# Designing a minibinder for a MarR family regulator

The target is a DNA-binding transcriptional regulator of the MarR family from Actinomycetes.

Target sequence: MTVDGAQLWTLNQRLLSVVMDACTRELADLGLETKEFLVLAEVEGSPYPAEIATALLLPRASVTVYVRNLAAKGFIRREIDDVDLRRHRLVLTDDGTRARDRALAALAAEYDRRLARITPRDRTELRRILTEMLAPPT

Starting binder: MPPKHPYTEADKAELIALADQALERAKAAGDENLLFEALDELIDYYAEKVALLESREEQIAAMREIFDIADDRVEEFQ

Computed backbone of the complex, before any changes:
Amino acid sequence: MTVDGAQLWTLNQRLLSVVMDACTRELADLGLETKEFLVLAEVEGSPYPAEIATALLLPRASVTVYVRNLAAKGFIRREIDDVDLRRHRLVLTDDGTRARDRALAALAAEYDRRLARITPRDRTELRRILTEMLAPPT
Amino acid sequence: MPPKHPYTEADKAELIALADQALERAKAAGDENLLFEALDELIDYYAEKVALLESREEQIAAMREIFDIADDRVEEFQ
């Protein structure tokens, strides 16, 4: 059977869905809906709502709502940018860092259970392949 | 040309009215980009007045208020 983009896209989507579904209850116990977690996890790398929207391929209006929800839960706070009053920077609170780290640990544990189905060599090769596929075009 | 006066309660009322108009126009068009373009312009305009407030603490409080006003309209559009 020839491996093609449609097959791989389907497998990747299925893997992500299964891992996220397995963790839905644990995320909810942490006070996180799935999209809220994705936004929370992105804050350190993309501390502005417009950048989060670009990074996660989400509408800006949706990100605004998730940011407000996370702020109301005490997971992030807004700071007015030091050099540009027109921007607010998002900062993780201690509670937000803890929630992010615990949610990531839960997802990692589920992913590890699936990695245990393949050899250590194949795990190393998977990481190399995914890294190459995600590299910027040359 | 610089603004003639610092940010006031009258400016807040004006901002709310303009943000409401931007929301209604964007809803009629079904176009979130119209909303963000208008809100970004309003933020730029009133930030110049906020910069004329006497203290950094006052400036930060005013900008948080302005962002909340804008975010309320984005949330309603959603």
């Amino acid at each position: 059977m020839t491996v093609d983009g449609a097959q791989l896209w389907t497998l990747n989507q299925r893997l992500l869905s299964v891992v996220m579904d397995a963790c839905t209850r644990e995320l909810a116990d942490l006070g996180l809906e799935t999209k809220e977690f994705l936004v929370l996890a992105e804050v350190e790398g993309s501390p502005y709502p417009a950048e989060i929207a670009t990074a996660l391929l989400l509408p800006r209006a949706s990100v605004t709502v998730y940011v407000r929800n996370l702020a109301a839960k005490g997971f992030i706070r807004r700071e007015i940018d030091d050099v540009d009053l027109r921007r607010h920077r998002l900062v993780l609170t201690d509670d937000g860092t803890r929630a992010r780290d615990r949610a990531l640990a839960a997802l990692a544990a589920e992913y590890d259970r699936r990695l245990a189905r393949i050899t250590p060599r194949d795990r190393t090769e998977l990481r190399r392949i995914l890294t190459e596929m995600l590299a910027p075009p040359t | 040309m610089p603004p003639k006066h610092p940010y006031t309660e009258a400016d807040k009322a004006e901002l709310i009215a303009l943000a409401d108009q931007a929301l209604e126009r964007a809803k009629a068009a079904g176009d979130e980009n119209l909303l963000f373009e208008a809100l970004d312009e309003l933020i730029d305009y009133y930030a110049e007045k906020v910069a004329l407030l006497e203290s950094r603490e006052e400036q930060i409080a005013a900008m948080r208020e302005i962002f909340d006003i804008a975010d309320d309209r984005v949330e309603e559009f959603q």

All structures and binding outcomes here are computer predictions, not measurements.

## A47Q

What does glutamine do at position 47, in the binder's helix 2?

Result: A47Q is predicted to be very damaging. Ala47 rests against target Arg86, whereas the variant has no reliable binding pose. There may be too little room for a longer side chain.

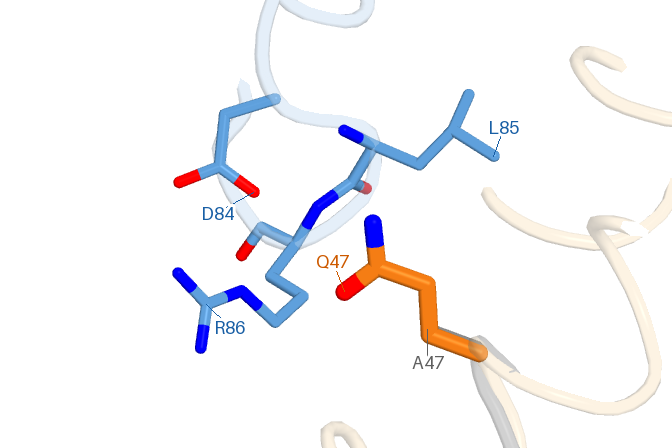
A47Q overlaid on the earlier pose near target Leu85 and Arg86, with the old side chain gray, the new one orange and target residues blue. These views use one predicted model apiece and draw its polar contacts as dashes; the discussion ignores those that don't recur across predictions.

## F67Y

What happens when Phe67, in the binder's helix 3, gains a hydroxyl?

Result: The mutation is predicted to be highly damaging. Phe67 lies against target Ile80, Arg86, Arg87 and His88. With tyrosine, the binder cannot be placed confidently, leaving the cause unclear.

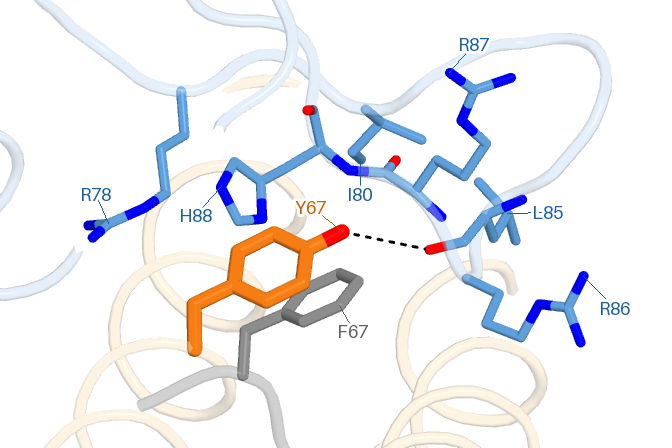
F67Y with target Arg78, Ile80 and Leu85 to His88.

## E32S

How does serine compare with Glu32 in the binder's helix 2?

Result: Serine is predicted to be damaging. Glu32 hydrogen bonds to the backbone of target Arg60 and Ala61, which serine may be too short to reach, although the variant's pose is uncertain.

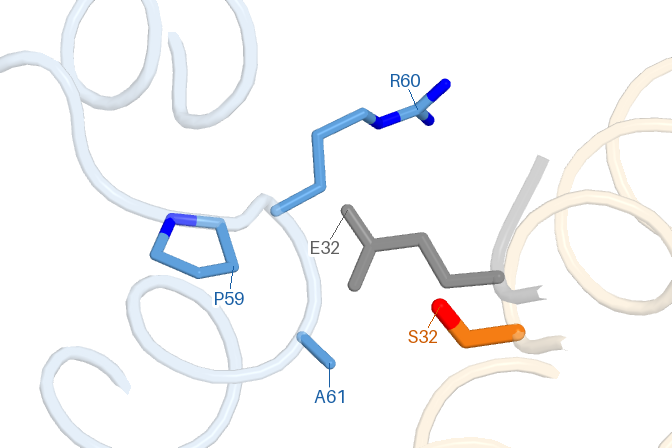
E32S with target Pro59, Arg60 and Ala61.

## D40K

What follows from reversing the charge at binder position 40, in helix 2?

Result: D40K is predicted to be tolerated, with little change. Asp40 forms a salt bridge with target Arg60, while lysine makes no lasting contact. That bridge appears dispensable.

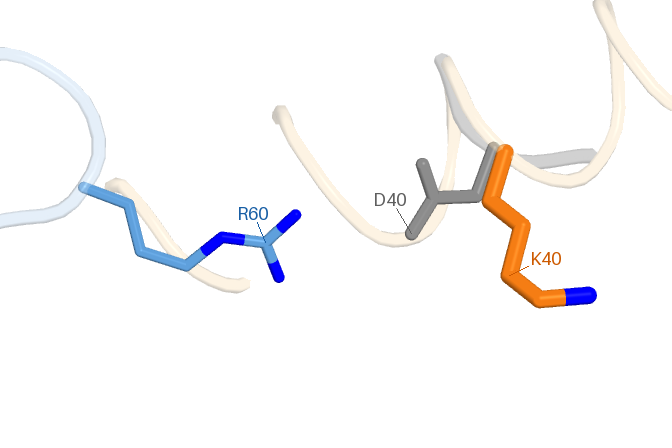
D40K beside target Arg60.

## D40L

How does leucine fare at the same position?

Result: It is predicted to be severely damaging, and no dependable pose emerges. Losing the bridge to target Arg60 cannot alone explain this, since lysine loses it too. The site may need a polar side chain.

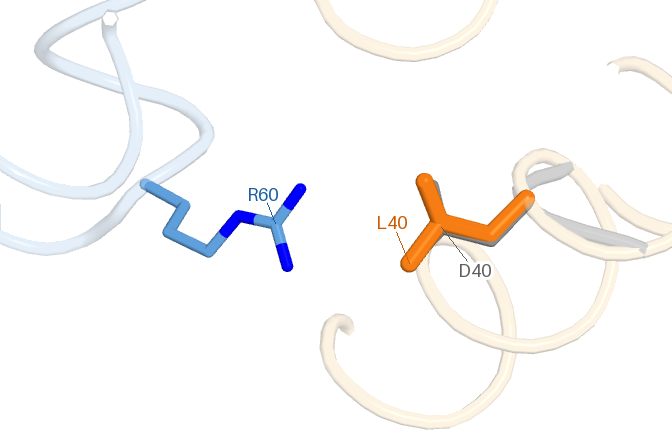
D40L overlaid on the earlier pose beside target Arg60.

## R64Q

What changes when glutamine replaces Arg64 in the binder's helix 3?

Result: R64Q is predicted to be advantageous, giving the best design so far. Arg64 only leans on target Ile80. Gln64 keeps that contact and hydrogen bonds with both the side chain and backbone of target Arg78, which binder Phe67 now also touches. Removing a positive charge probably eases the approach to this arginine.

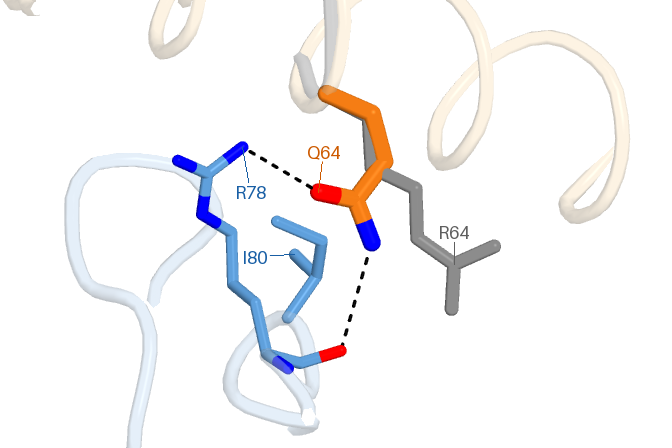
R64Q with target Arg78 and Ile80.

## E75I

What does isoleucine do in place of Glu75, in the binder's helix 3?

Result: The swap is predicted to be advantageous and joins R64Q in the best design so far. Glu75's salt bridge with target Arg68 gives way to packing against target Thr64, Val65 and Arg68. Covering this helix surface seems worth more than the charge pair, even though binder Glu32 loses its bond to target Ala61.

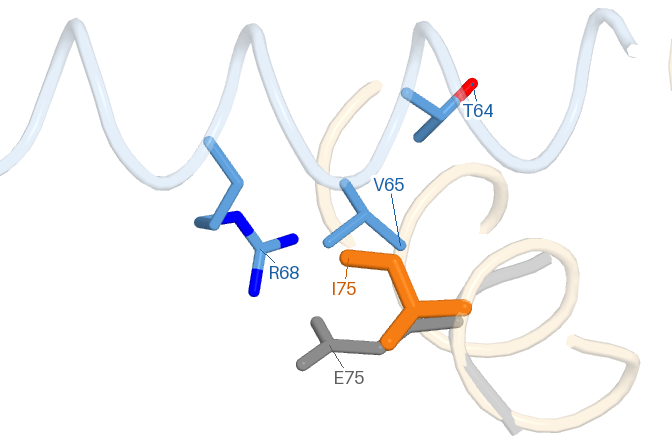
E75I with target Thr64, Val65 and Arg68.

## F67L

How does leucine compare with the binder's Phe67 ring?

Result: Leucine is predicted to be damaging. Phe67 now touches target Arg78, Ile80, Arg86 and His88, but Leu67 keeps only Arg78 and His88. It probably fills the site less completely.

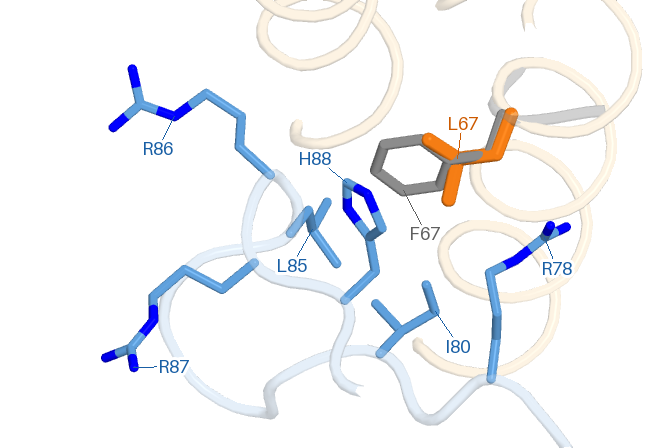
F67L with target Arg78, Ile80, Arg86 and His88.

## F67Y with Gln64 and Ile75

What does tyrosine do at binder position 67 in the best design so far?

Result: This time it is predicted to be tolerated, though without a gain, so Phe67 stays. Tyr67 trades packing on target Arg86 for hydrogen bonds to the backbone of Leu85 and Arg86, and binder Val50 meets target Leu85. Possibly offsetting this, binder Glu32 and Phe36 lose contacts with target Arg60 and Ala61, respectively. A mutation's effect can evidently depend on the surrounding sequence.

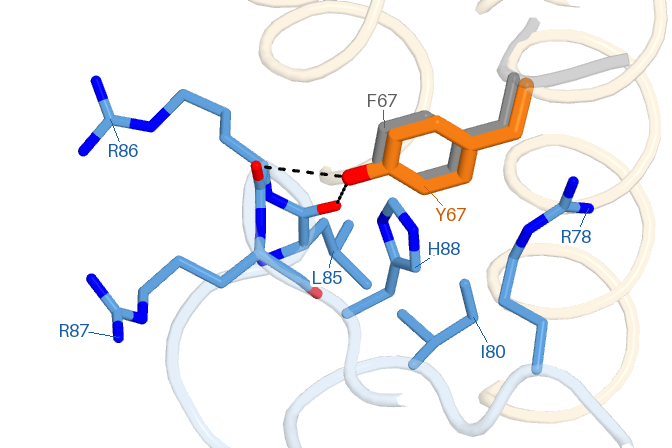
F67Y with target Arg78, Ile80, Leu85, Arg86 and His88.

## F36H/D44N/Q59L/F67W

How do these mutations in binder helices 2 and 3 act together?

Result: The combination is predicted to be very damaging. His36 keeps Phe36's contact with target Arg60 but loses Ala61. Asn44 and Leu59 still touch target Arg86 and Leu85, respectively. Trp67 reaches target Arg87 and hydrogen bonds to the Arg86 backbone, while binder Gln64 leaves target Ile80 and binder Glu32 loses its bond to target Arg60. No single mutation can be blamed.

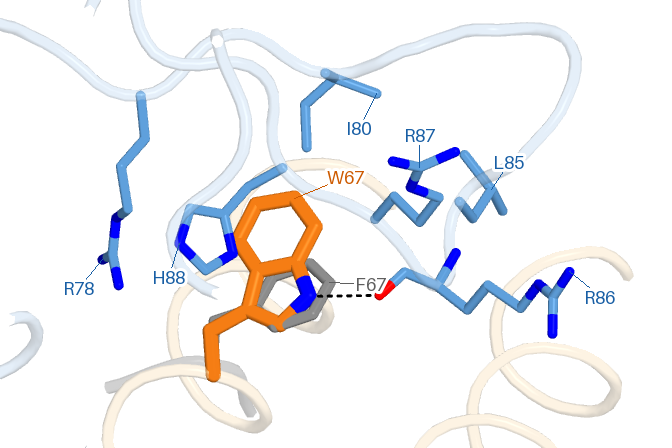
F67W with target Arg78, Ile80 and Leu85 to His88.

## I75M

What happens when methionine replaces binder Ile75?

Result: A strongly damaging effect is predicted. Met75 touches target Val65 and Arg68 but loses Thr64. Isoleucine's compact, branched shape may fit better than a flexible chain, so hydrophobicity alone seems insufficient.

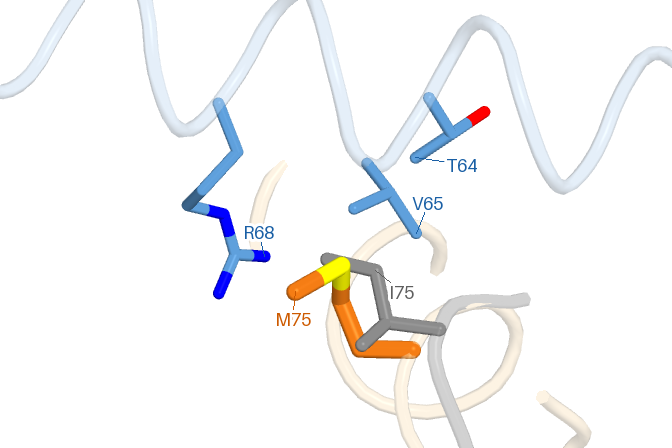
I75M with target Thr64, Val65 and Arg68.

## F67H

How does a smaller, polar ring behave at binder position 67?

Result: Histidine is predicted to be highly damaging. It hydrogen bonds to target His88 and the Arg86 backbone, but of Phe67's packing keeps only His88. Binder Gln64 also loses its bonds with target Arg78. The new polar contacts, including a salt bridge from binder Asp44 to target Arg86, apparently cannot compensate.

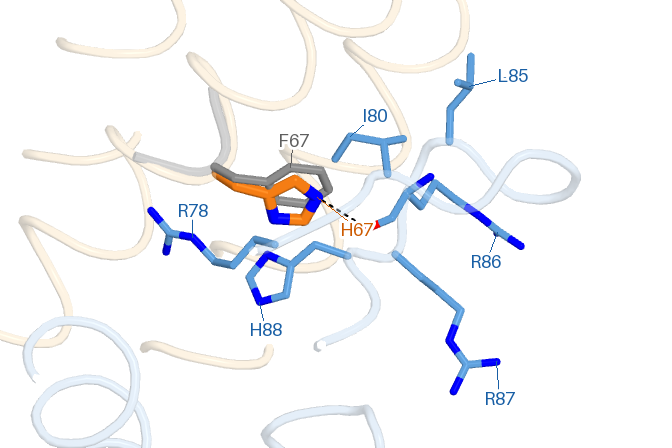
F67H with target Arg78, Ile80, Arg86 and His88.

## E37S

What does serine do in place of Glu37, in the binder's helix 2?

Result: E37S is predicted to be tolerated, changing little, and is not kept. Neither side chain makes a persistent contact with the target.

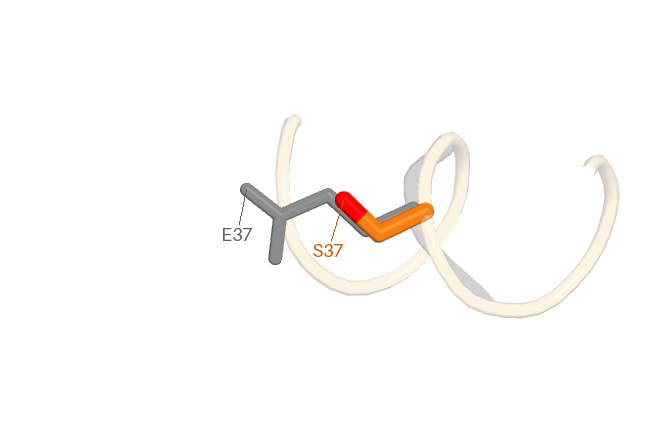
E37S, with no target residue close enough to draw.

## A51E

What comes of a negative charge at binder position 51, in helix 2?

Result: Glutamate is predicted to be tolerated, but brings no gain and is left out. Ala51 grazes target Leu85, whereas Glu51 forms a salt bridge with target Arg86. Binder Phe36 meanwhile loses target Ala61, which may cancel any benefit.

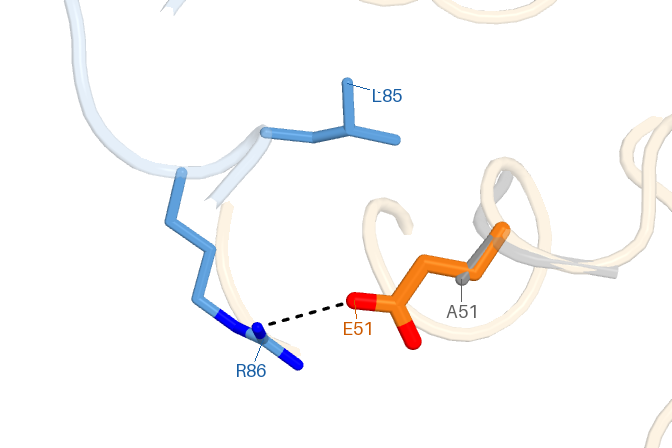
A51E with target Leu85 and Arg86.

## I43R/Q64D/F67Y/A70F

What is the joint effect of these mutations in binder helices 2 and 3?

Result: Together they are predicted to be advantageous, and all enter the best design so far. Arg43 packs against target Arg86, which Ile43 only brushed. Asp64 replaces Gln64's side-chain hydrogen bonds with a salt bridge to target Arg78, keeping its own backbone bond to that residue. Tyr67 again bonds to the backbone of target Leu85 and Arg86. Phe70, like Ala70, makes no stable contact.

Elsewhere, binder Glu32 regains target Ala61 and binder Val50 meets target Leu85, while binder Met63 loses target Ile80. The gain belongs to the set, since only F67Y has been tried alone, without benefit.

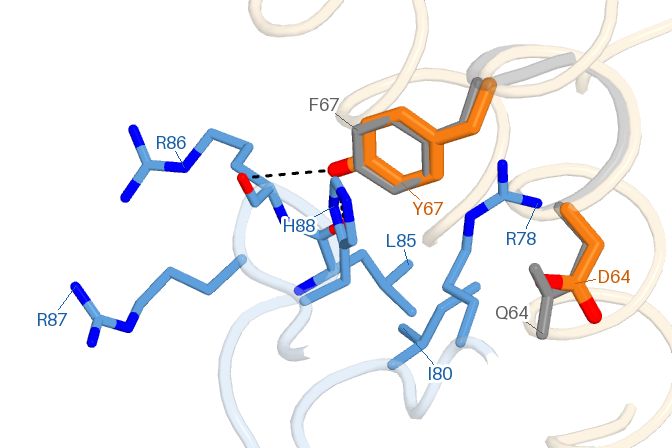
F67Y and Q64D with target Arg78, Ile80 and Leu85 to His88.

## F36D/I60M/D64E/F77Y

How does the binder respond to these mutations in helices 2 and 3?

Result: The variant is predicted to be severely damaging. Asp36 replaces Phe36's packing on target Arg60 with a salt bridge, and binder Glu32 loses its bonds to target Arg60 and Ala61. Met60 still touches target Ile80. Glu64 keeps the bridge to target Arg78 but not the backbone bond, and Tyr77 loses Phe77's faint contact with target Ala61. Their separate effects are unknown.

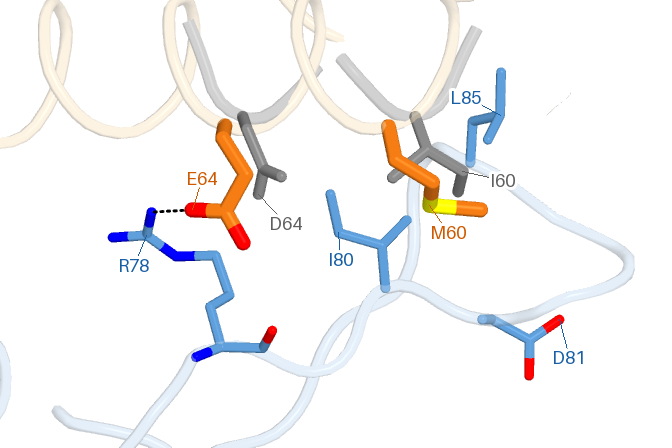
D64E and I60M with target Arg78, Ile80, Asp81 and Leu85.

## F36T

What happens when threonine replaces binder Phe36?

Result: F36T is predicted to be very damaging. Phe36's packing against target Arg60 disappears, as do the hydrogen bonds from binder Glu32 to target Arg60 and Ala61 and from binder Gln78 to target Ser62. The ring may steady this whole region, consistent with the poor showing of the His36 and Asp36 combinations.

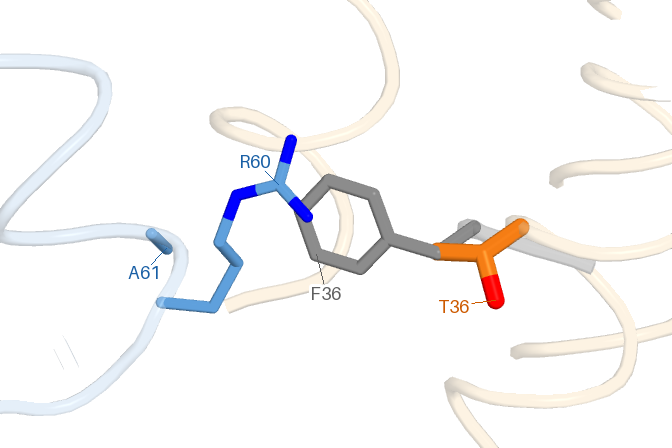
F36T with target Arg60 and Ala61.

## A51R

What comes of a positive charge at binder position 51?

Result: Arginine is predicted to be tolerated, with no real change, and is not kept. Like alanine, it only skims target Leu85. This peripheral position seems to accept either charge.

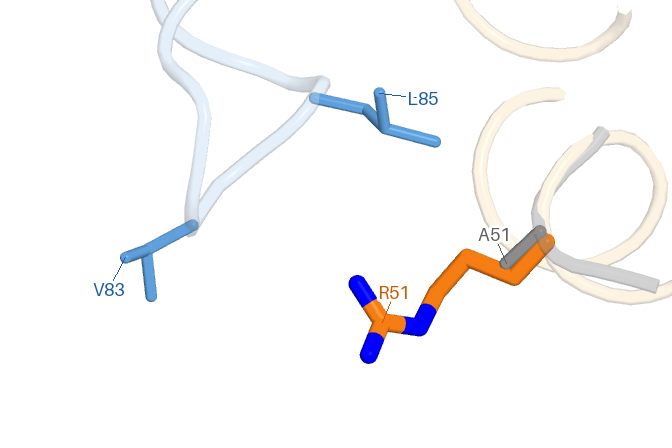
A51R with target Val83 and Leu85.

## What the target wants from a binder

The best design overall carries I43R/R64D/F67Y/A70F/E75I. It has a confidently modelled interface and is predicted to bind far better than the starting design.

Final binder: MPPKHPYTEADKAELIALADQALERAKAAGDENLLFEALDELRDYYAEKVALLESREEQIAAMDEIYDIFDDRVIEFQ

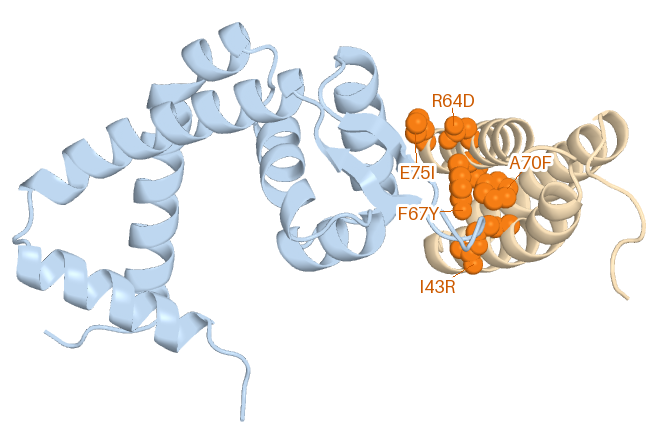
The final complex, with the target pale blue, the binder pale orange and side chains that differ from the start as orange spheres.

Around target Arg78, Ile80 and Leu85 to His88, the predictions favor phenylalanine or, in a suitable sequence, tyrosine at binder position 67, over leucine or histidine. At binder position 64 they favor a polar partner for target Arg78 over arginine: glutamine, or aspartate as part of the final combination.

On the target's helical surface, they favor the binder's branched Ile75 against Thr64, Val65 and Arg68, its Phe36 ring against Arg60, and its long, acidic Glu32 reaching the backbone of Arg60 and Ala61.

They argue against glutamine in place of the binder's small Ala47, leucine at position 40, methionine at 75 and shorter side chains at 32 or 36. Binder positions 37 and 51 look permissive. Close packing and backbone hydrogen bonds generally appear more valuable than simply adding salt bridges to this target's many arginines.